Side chain changes in an antibody against a nematode RH1 domain protein

The target is an RH1 domain-containing protein from Nematoda: MVSTEFACVMADSPSRNVTVVDIYDLAAVIGKDFERLIELFGSENFVSLLPKVISALELLESFAGRNERENQEIDRLKCAVERLEAEKRERKEGVLKFQQVFIC

The starting antibody Fv, with heavy (HC) and light (LC) chains each numbered sequentially: VH: QVQLVQSGGEVKKPGASVKVSCKASGYTFTSYFISWVRQAPGQGLEWMGWIIPHSGDTNYEQKFQGRVTMTTDTSTGTAYMELRSLTSDDTAVYYCARGYDGPGEIFSFGILGVWGQGTTVTVSS VL: DIQLTQSPDSLAVSLGERATINCKSSQSVRSIFYPKDGLAWYQQKPGQPPKLLIYWADTRASGVPDRFSGSGSGTDFTLTISSLQAEDVAVYYCQQDKSLTWTFGGGTKVDIK

Predicted complex (target, then binder):
């Protein structure tokens, strides 16, 4: 059974909005459900499921971490482009000032 | 009282196999992972893998893939670890271990609270 | 795989003094289910199996004396014996269970000076 918290995390932003924190929040909800089920029914029938769930969550954590690093690199590159464009404009203005001094 | 009692020590020749048993008592055998850990003389602890008695599912450390087989007999509450194609590097004490009973421990399977007494396997030519 | 590096390899501490053992992991060992680190400490005396001392980095297992404490988070962890007793002479191991492929540190031998 898929929880509504899981669906919300995955549905809001398929690439950019899923974070490592989102995965840990999802895992906490799943963990609480496991604890409740184990208290009610014992652990025997759930113990084989736990490694599979852990593997899936660790894979999601890995994808979320990669996505965050890629977004940070994109943001870094955008800032670098803006800085270089500003530097280019400043050099262009300096050339114009130099030309004015020479004309004068 | 929760106990893990292992089979006696063994001396093997290179190329042979060894099968170590671990008899569990005092708890519901099918509710916990069983893990196998070895320790070469003067060396540290090395995790080999775990088995889920309820399903028979296993997870082996990469260096033992293809050489190790972990099994259980749920009717007797006994876990087994078989290591094949032995070399002198396999000389070690082999331990079985079960998870710790504490708050939330069922989700931290690697917290090894109960240990067998160890089985010494000596591989010599 | 998550690798654990213990330091020092050995130390000698006078009776009643503080012993400090460090464990560093190659990546975060934060448990995916709990706001806890998946790091445990074991004591092993000669000829005996390991004995669990600490789990979740800082939680003492049942029956473990108060002089044993764990601390740290993320990748840097410490086991402290606040007042070393003669029965504390042993090798101490850290272990991570964050992943399904568990690993141990190399061990730290503690002796009486």
């Amino acid at each position: 059974m898929v929880s509504t918290e899981f669906a919300c995390v995955m549905a809001d932003s398929p690439s950019r909005n899923v974070t490592v924190v989102d995965i840990y929040d999802l895992a906490a909800v799943i963990g609480k459900d496991f604890e409740r089920l184990i208290e009610l029914f014992g652990s025997e029938n759930f113990v084989s499921l736990l490694p599979k769930v852990i593997s899936a969550l660790e894979l999601l954590e890995s994808f979320a971490g990669r996505n965050e690093r890629e977004n940070q690199e994109i943001d870094r590159l955008k800032c670098a482009v803006e800085r270089l464009e500003a530097e280019k404009r400043e050099r262009k203005e300096g050339v114009l000032k130099f030309q004015q001094v020479f004309i004068c | 009282q929760v106990q893990l009692v292992q089979s006696g020590g063994e001396v093997k020749k290179p190329g042979a196999s060894v099968k170590v048993s671990c008899k569990a008592s005092g708890y519901t055998f099918t509710s916990y992972f069983i893990s196998w850990v070895r320790q070469a003389p003067g060396q540290g602890l090395e995790w080999m893998g775990w088995i889920i008695p309820h399903s028979g599912d296993t997870n082996y450390e990469q260096k033992f893939q293809g050489r190790v087989t972990m099994t259980t007999d749920t009717s007797t509450g006994t876990a087994y670890m078989e290591l094949r194609s032995l070399t002198s590097d396999d000389t070690a004490v082999y331990y079985c271990a079960r998870g710790y009973d504490g708050p939330g421990e069922i989700f931290s399977f690697g917290i090894l609270g109960v240990w067998g007494q160890g089985t010494t396997v000596t591989v010599s030519s | 795989d998550i690798q654990l590096t213990q330091s020092p390899d050995s130390l000698a501490v006078s009776l009643g003094e503080r012993a400090t053992i460090n464990c560093k992991s190659s990546q975060s060992v934060r448990s995916i289910f709990y706001p806890k680190d998946g790091l445990a400490w074991y004591q092993q005396k000669p000829g005996q199996p390991p004995k669990l001392l600490i789990y979740w980095a800082d939680t003492r297992a049942s029956g473990v004396p108060d002089r044993f404490s764990g601390s740290g988070s993320g990748t840097d962890f410490t086991l402290t014996i606040s007042s070393l007793q003669a029965e504390d002479v042993a090798v101490y191991y850290c272990q991570q269970d964050k992943s399904l492929t568990w690993t141990f540190g190399g061990g730290t031998k503690v002796d009486i000076k």

All structures and binding outcomes here are computed predictions, and none has been checked by experiment.

Candidate 1 takes the starting design as its reference. HC S31 grazes target S43, E44 and V47, LC V29 has no lasting contact, and LC I32 rests against target L57 and E58. What follows from HC S31G with LC V29L and I32L?

Prediction: Computed affinity is about the same, so the reference stays. LC L32 lies against target Y24, which also gains a hydrogen bond from the LC R30 backbone. HC G31 and LC L29 behave like their predecessors. The new contacts may simply offset the lost ones.

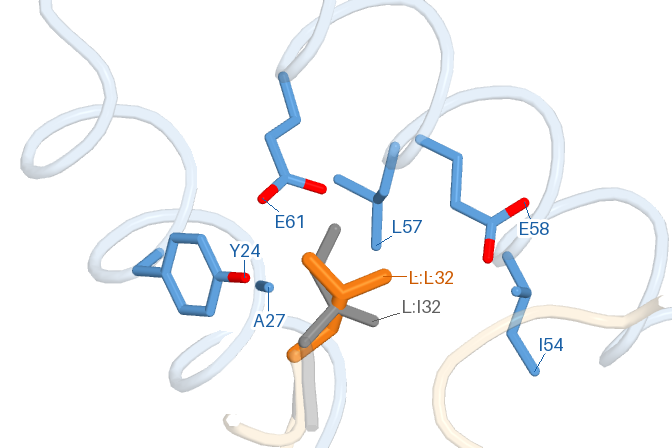
LC I32L, with the old side chain gray, the new one orange and target residues, including Y24, L57 and E58, blue. Dashes in these pictures mark polar contacts in a single prediction; the text follows the consensus of the predictions, so the two can differ.

Candidate 2 carries HC W50R and LC Y34S. The tryptophan sits against target P51, and the tyrosine hydrogen-bonds to target E35. How does the design respond?

Prediction: Modelled affinity holds level. HC R50 only brushes target P51, LC S34 has no stable partner, and HC I106 leaves target I38. New contacts from HC H54 to target V47 and LC I32 to target I54 may compensate.

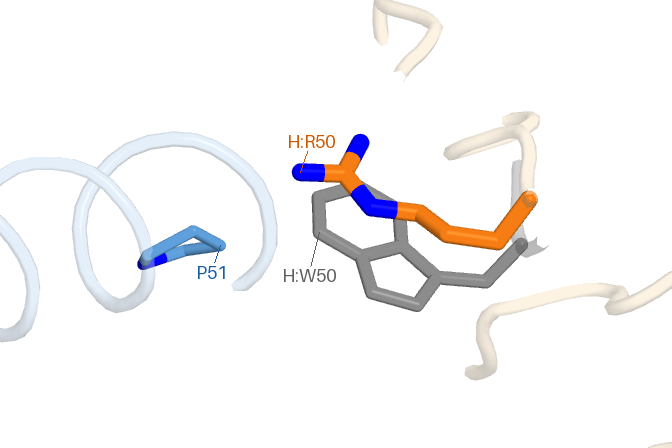
HC W50R beside target P51.

Candidate 3 combines HC T30V, S55G and I106Y. HC T30 touches and hydrogen-bonds to target E44, HC S55 skims target S48, and HC I106 meets target I38. What is the effect?

Prediction: There is little change in expected affinity. HC V30 still touches target E44 but loses the hydrogen bond, HC G55 makes no regular contact, and HC Y106 meets target I38 as isoleucine does. The larger ring apparently finds little extra surface.

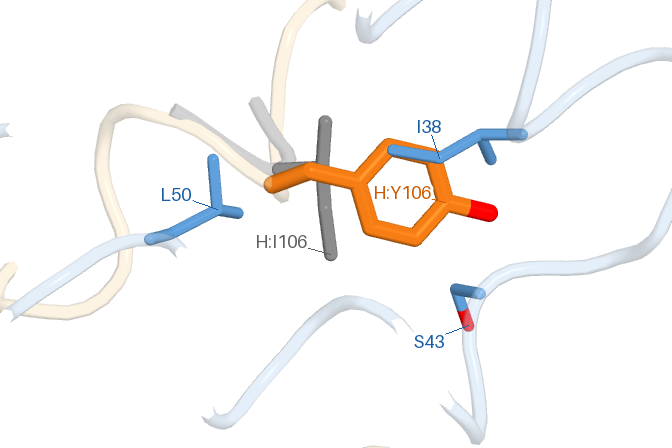
HC I106Y near target I38, S43 and L50.

In candidate 4, the changes are HC F109Y with LC S31Y and L100W. HC F109 lies against target L50 and I54, LC S31 grazes target Y24, and LC L100 covers target P51, I54 and S55. How does it fare?

Prediction: Computed affinity decreases, and the antibody cannot be placed reliably enough to read contacts. A buried hydroxyl or extra bulk near target I54 could be responsible, but no change is isolated.

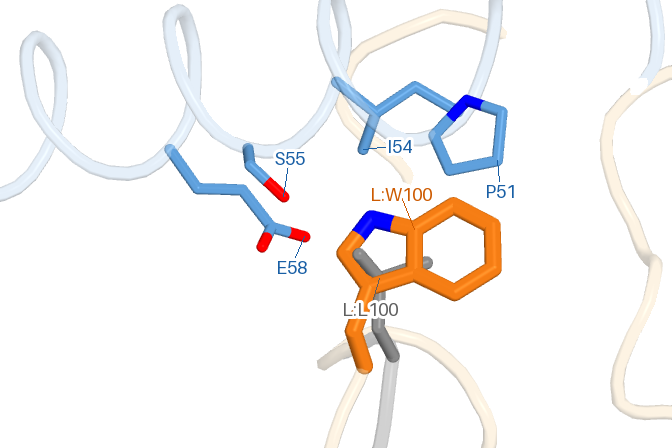
LC L100W with target P51, I54, S55 and E58.

What do HC I52Y, G104Y and F109S do in candidate 5? HC I52 contacts target V47, S48 and P51, HC G104 has no regular partner, and HC F109 covers target L50 and I54.

Prediction: Modelled affinity decreases sharply, leaving no trustworthy arrangement of the complex. Serine would remove much of a hydrophobic contact, while either tyrosine might crowd its surroundings; these possibilities cannot be separated.

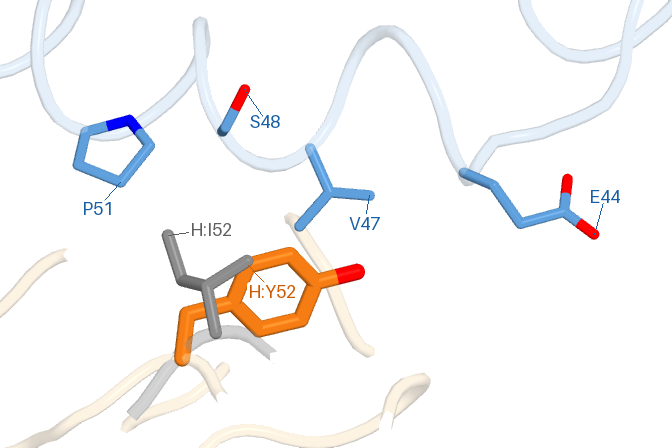
HC I52Y with target E44, V47, S48 and P51.

Candidate 6 introduces HC W50K and H54N with LC R30Y. HC W50 touches target P51, HC H54 touches target E44, and LC R30 just reaches target Y24. What happens?

Prediction: Expected affinity decreases, and the binding geometry is uncertain. Candidate 2 tolerates another positive residue at HC 50, so losing the tryptophan seems an insufficient explanation, and the cause remains open.

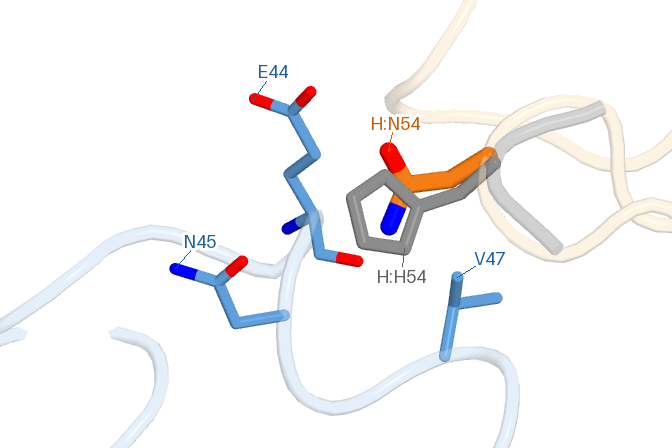
HC H54N, overlaid on the reference pose, near target E44, N45 and V47.

Candidate 7 makes HC F107Y with LC F33Y and L100M. HC F107 contacts target F34, E35 and L50; LC F33 nestles among target A27, I30, G31, I54 and L57; LC L100 covers target P51, I54 and S55. What is the result?

Prediction: A large decrease in computed affinity follows, with no dependable placement. Both phenylalanines occupy largely nonpolar surroundings, where an added hydroxyl could shed water without finding a partner. The methionine may also contribute.

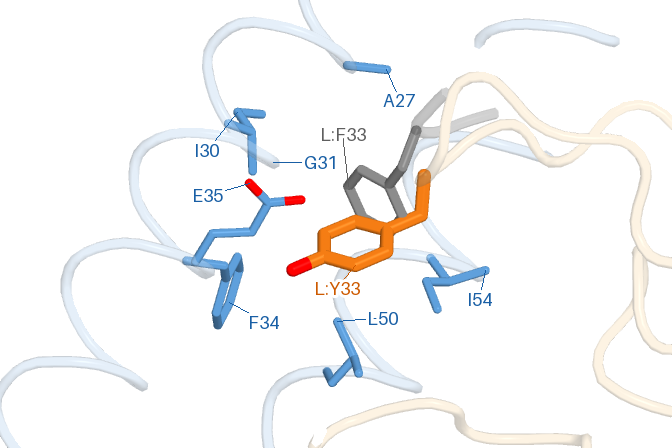
LC F33Y among target A27, I30, G31, F34 and I54.

Candidate 8 has HC H54Y and D57E. The histidine leans on target E44, and the aspartate forms a salt bridge with target K52. How does it compare?

Prediction: Modelled affinity is essentially unchanged. HC Y54 touches target E44 and N45, hydrogen-bonding to the latter, and HC E57 preserves the salt bridge. HC I52 loses target P51, which may cancel any gain.

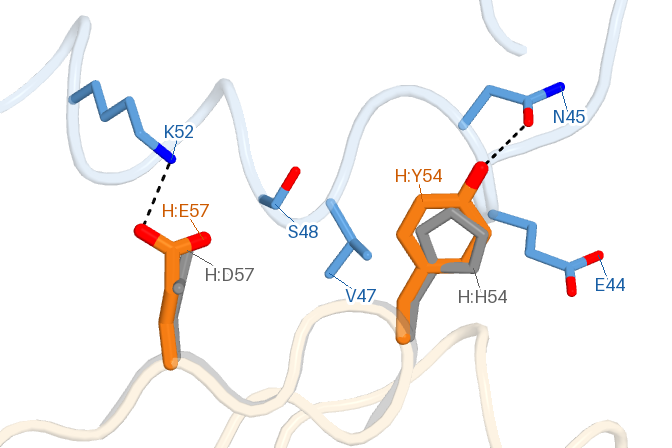
HC H54Y and D57E with target E44, N45 and K52.

Candidate 9 pairs HC F33L with LC L100Y. The phenylalanine rests on target V47 and P51, the leucine on target P51, I54 and S55. What does the exchange do?

Prediction: It decreases expected affinity. HC L33 only grazes target V47, and LC Y100 retains target P51 and S55 but loses I54. Although HC F109 picks up target P51, thinner hydrophobic coverage is a plausible cause.

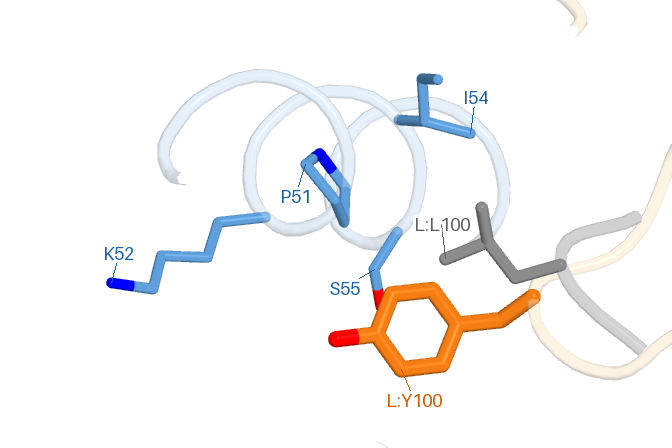
LC L100Y beside target P51, K52, I54 and S55.

In candidate 10, LC K98Y replaces a lysine salt-bridged to target E61, and LC S99N replaces a serine that skims target E58. What follows?

Prediction: Computed affinity decreases. LC Y98 only brushes target E61, and LC N99 remains marginal at target E58. The lost charge pair is the likeliest reason, though the changes are not tested separately.

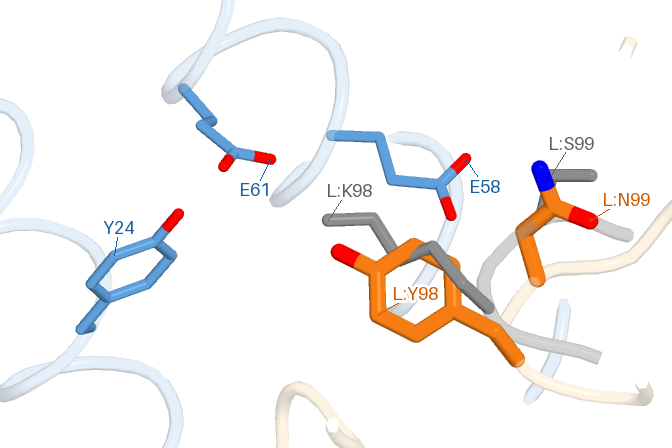
LC K98Y and S99N with target Y24, E58 and E61.

Candidate 11 applies HC I106F and I111V to the reference, still the starting design. HC I106 touches target I38, while HC I111 has no persistent contact. What is the outcome?

Prediction: Modelled affinity increases, and this candidate becomes the reference. HC F106 settles among target F34, I38, S43, F46, V47 and L50, whereas HC V111 stays off the target. The ring probably helps by filling a mostly hydrophobic pocket, although an indirect effect of the valine is possible.

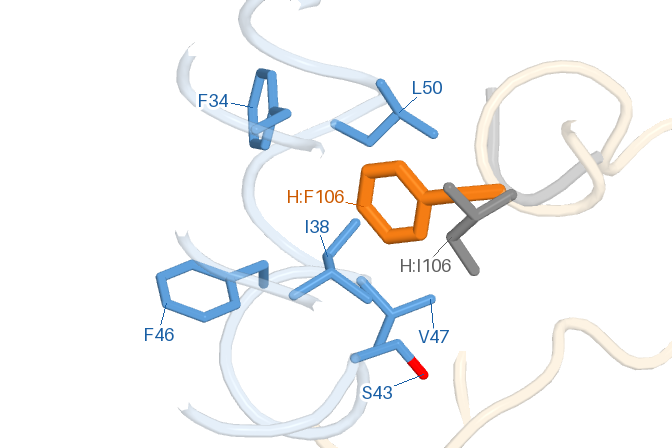
HC I106F among target F34, I38, S43, F46, V47 and L50.

Candidate 12 brings HC I52L and F106Q. The isoleucine contacts target V47, S48 and P51, and the phenylalanine occupies the pocket just described. How does the design respond?

Prediction: Expected affinity decreases. HC Q106 makes no lasting contact, and HC L52 keeps target V47 and S48 but loses P51. HC T30 and H54 no longer lean on target E44, nor LC F33 on target A27. Polar glutamine likely suits the pocket poorly, though the leucine may share responsibility.

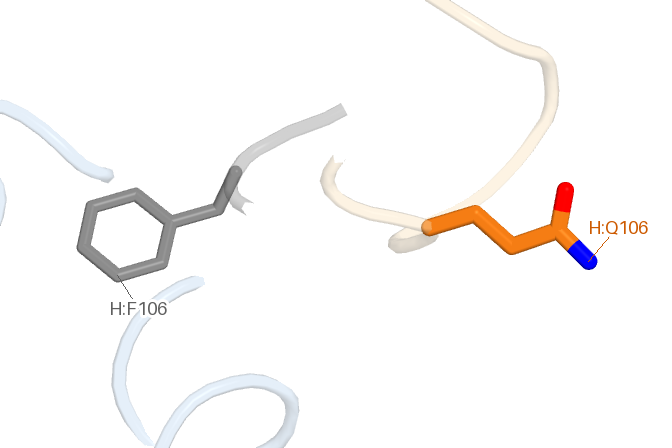
HC F106Q, with the reference antibody overlaid on the new pose.

What comes of HC T30D and H54S in candidate 13? Both original residues touch target E44, and the threonine also hydrogen-bonds to it.

Prediction: Computed affinity hardly moves. HC D30 merely grazes target E44 and V47, and HC S54 skims target V47 and S48. As in candidate 3, the hydrogen bond to target E44 appears dispensable.

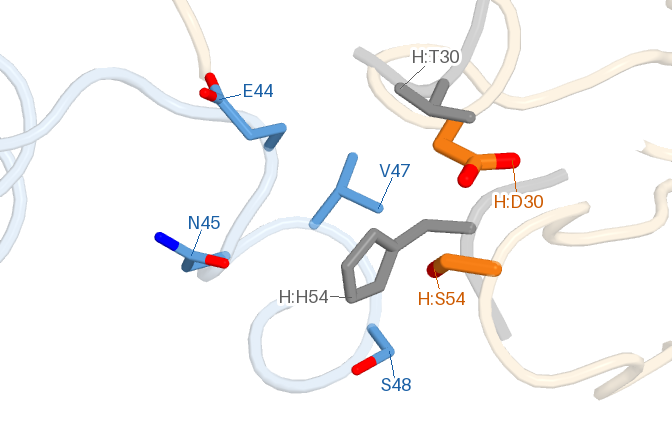
HC T30D and H54S near target E44, N45, V47 and S48.

Candidate 14 combines HC S31G and F106Y with LC F33L. HC S31 brushes target S43, E44 and V47, HC F106 fills its pocket, and LC F33 contacts target A27, I30, G31, L50, I54 and L57. What is the effect?

Prediction: Modelled affinity stays about level. HC Y106 moves to target E35, LC L33 retains only target I30 and G31, and HC G31 remains marginal. HC T30 and F33 lose packing, and HC E105 nears the like-charged target E35. HC F107 gains target S43 and V47, perhaps partly refilling the pocket, but the contacts do not fully explain the tolerance.

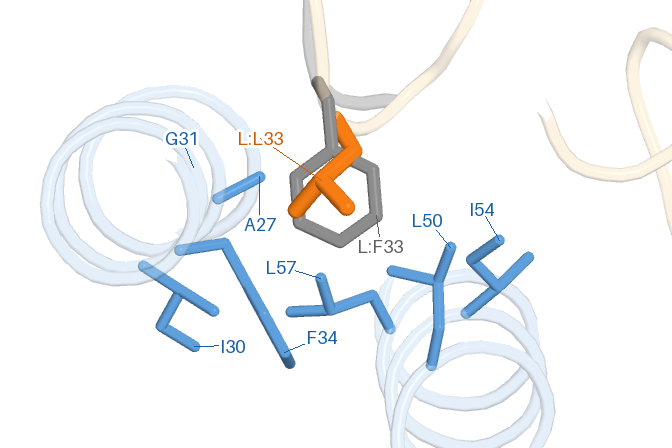
LC F33L with target A27, I30, G31, L50, I54 and L57.

Candidate 15 carries HC S31G and G99A with LC I32Y. In the reference, HC S31 skims target S43, E44 and V47, HC G99 has no stable partner, and LC I32 touches target Y24 and L57. How does it fare?

Prediction: Expected affinity increases, making this the new reference. LC Y32 spreads across target Y24, A27, I54, L57, E58 and E61, hydrogen-bonding to the last. HC G31 and A99 make little or no contact. Hydrogen bonds also appear from LC K98 to target Y24 and from the LC L100 backbone to target E58, while HC I52, HC H54 and LC F33 lose target V47, E44 and A27, respectively. Tyrosine plausibly suits this mixed nonpolar and acidic patch, though its contribution is not isolated.

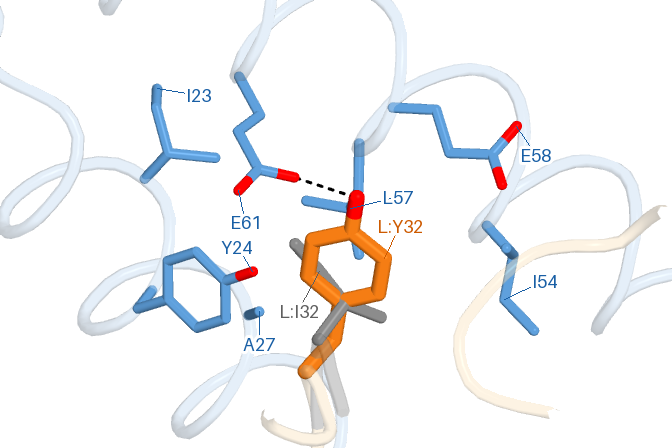
LC I32Y among target Y24, A27, I54, L57, E58 and E61.

Candidate 16 makes HC F33H and F106P with LC Y32H. HC F33 rests on target V47 and P51, HC F106 sits in the pocket by target F46, and LC Y32 covers the patch just described. What happens?

Prediction: Computed affinity decreases greatly, and no reliable complex emerges. The histidines offer less hydrophobic surface, and proline may both vacate the pocket and distort CDR-H3. Any of these could contribute.

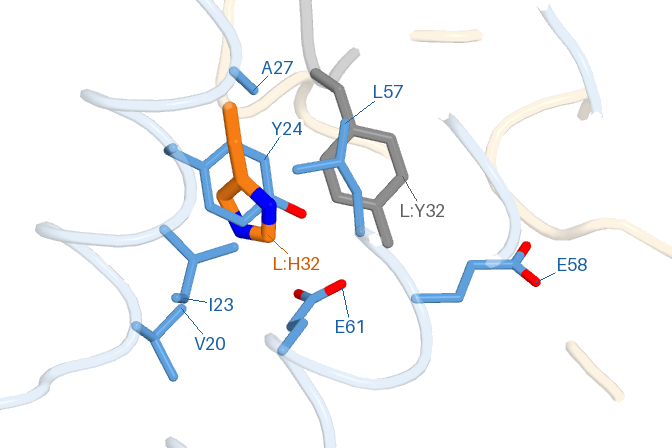
LC Y32H, overlaid on the reference pose, near target Y24, A27, L57 and E61.

Candidate 17 has HC I52M with LC S99Y and L100I. HC I52 touches target S48 and P51, and LC S99 grazes target E58. LC L100 covers target P51, I54 and S55, its backbone hydrogen-bonding to target E58. How does it compare?

Prediction: Modelled affinity is similar, so the reference stands. HC M52 shifts to target V47, while LC Y99 touches target E58 and hydrogen-bonds to target E61. LC I100 trades target S55 for E58 and keeps the backbone bond. LC Y32 gains a hydrogen bond to the target E58 backbone, and LC F33 loses target V53. Gains and losses seem to balance.

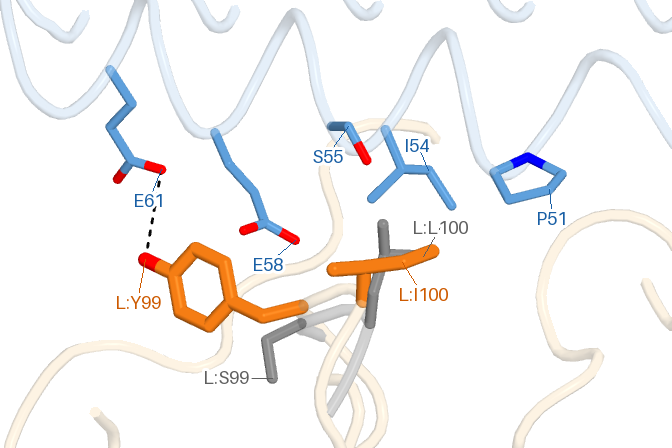
LC L100I and S99Y with target P51, I54, S55, E58 and E61.

The best design overall is candidate 15, carrying HC S31G, G99A, I106F and I111V with LC I32Y. Its predicted affinity is far above that of the start, and its interface is modelled with moderate confidence.

Its sequence is: VH: QVQLVQSGGEVKKPGASVKVSCKASGYTFTGYFISWVRQAPGQGLEWMGWIIPHSGDTNYEQKFQGRVTMTTDTSTGTAYMELRSLTSDDTAVYYCARAYDGPGEFFSFGVLGVWGQGTTVTVSS VL: DIQLTQSPDSLAVSLGERATINCKSSQSVRSYFYPKDGLAWYQQKPGQPPKLLIYWADTRASGVPDRFSGSGSGTDFTLTISSLQAEDVAVYYCQQDKSLTWTFGGGTKVDIK

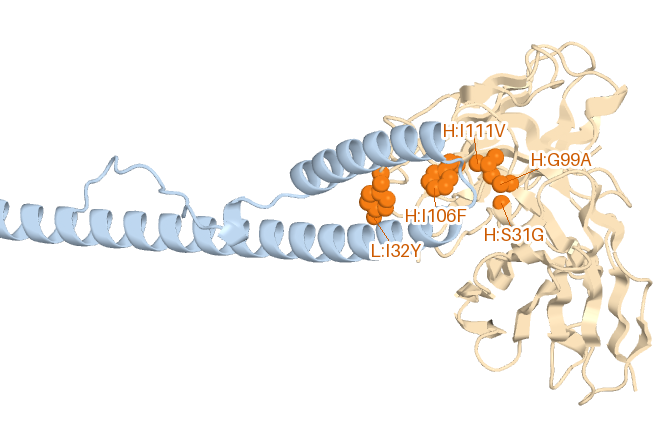
The whole final complex, with the target pale blue, the antibody pale orange and side chains that differ from the start as orange spheres.

Against this target, the predictions favor broad hydrophobic coverage of the helical surface. Phenylalanines at HC 106, 107 and 109 and LC 33 cover the region around target F34, I38, L50 and I54. HC F33 and an aliphatic residue at LC 100, leucine or isoleucine, extend that coverage to target P51. Near target Y24 and E61, the favored pairing is a tyrosine at LC 32, offering both a ring and a hydrogen bond, with a positive lysine at LC 98. An acidic residue at HC 57 pairs with target K52, while contacts to target E44 appear more negotiable.

The predictions disfavor combinations that put glutamine or proline at HC 106, serine or tyrosine at HC 109, large aromatics at LC 100 or smaller residues at HC 33, as well as those that add hydroxyls to both HC F107 and LC F33 or remove the LC K98 charge. Because every candidate combines changes, these preferences at single positions remain inferences.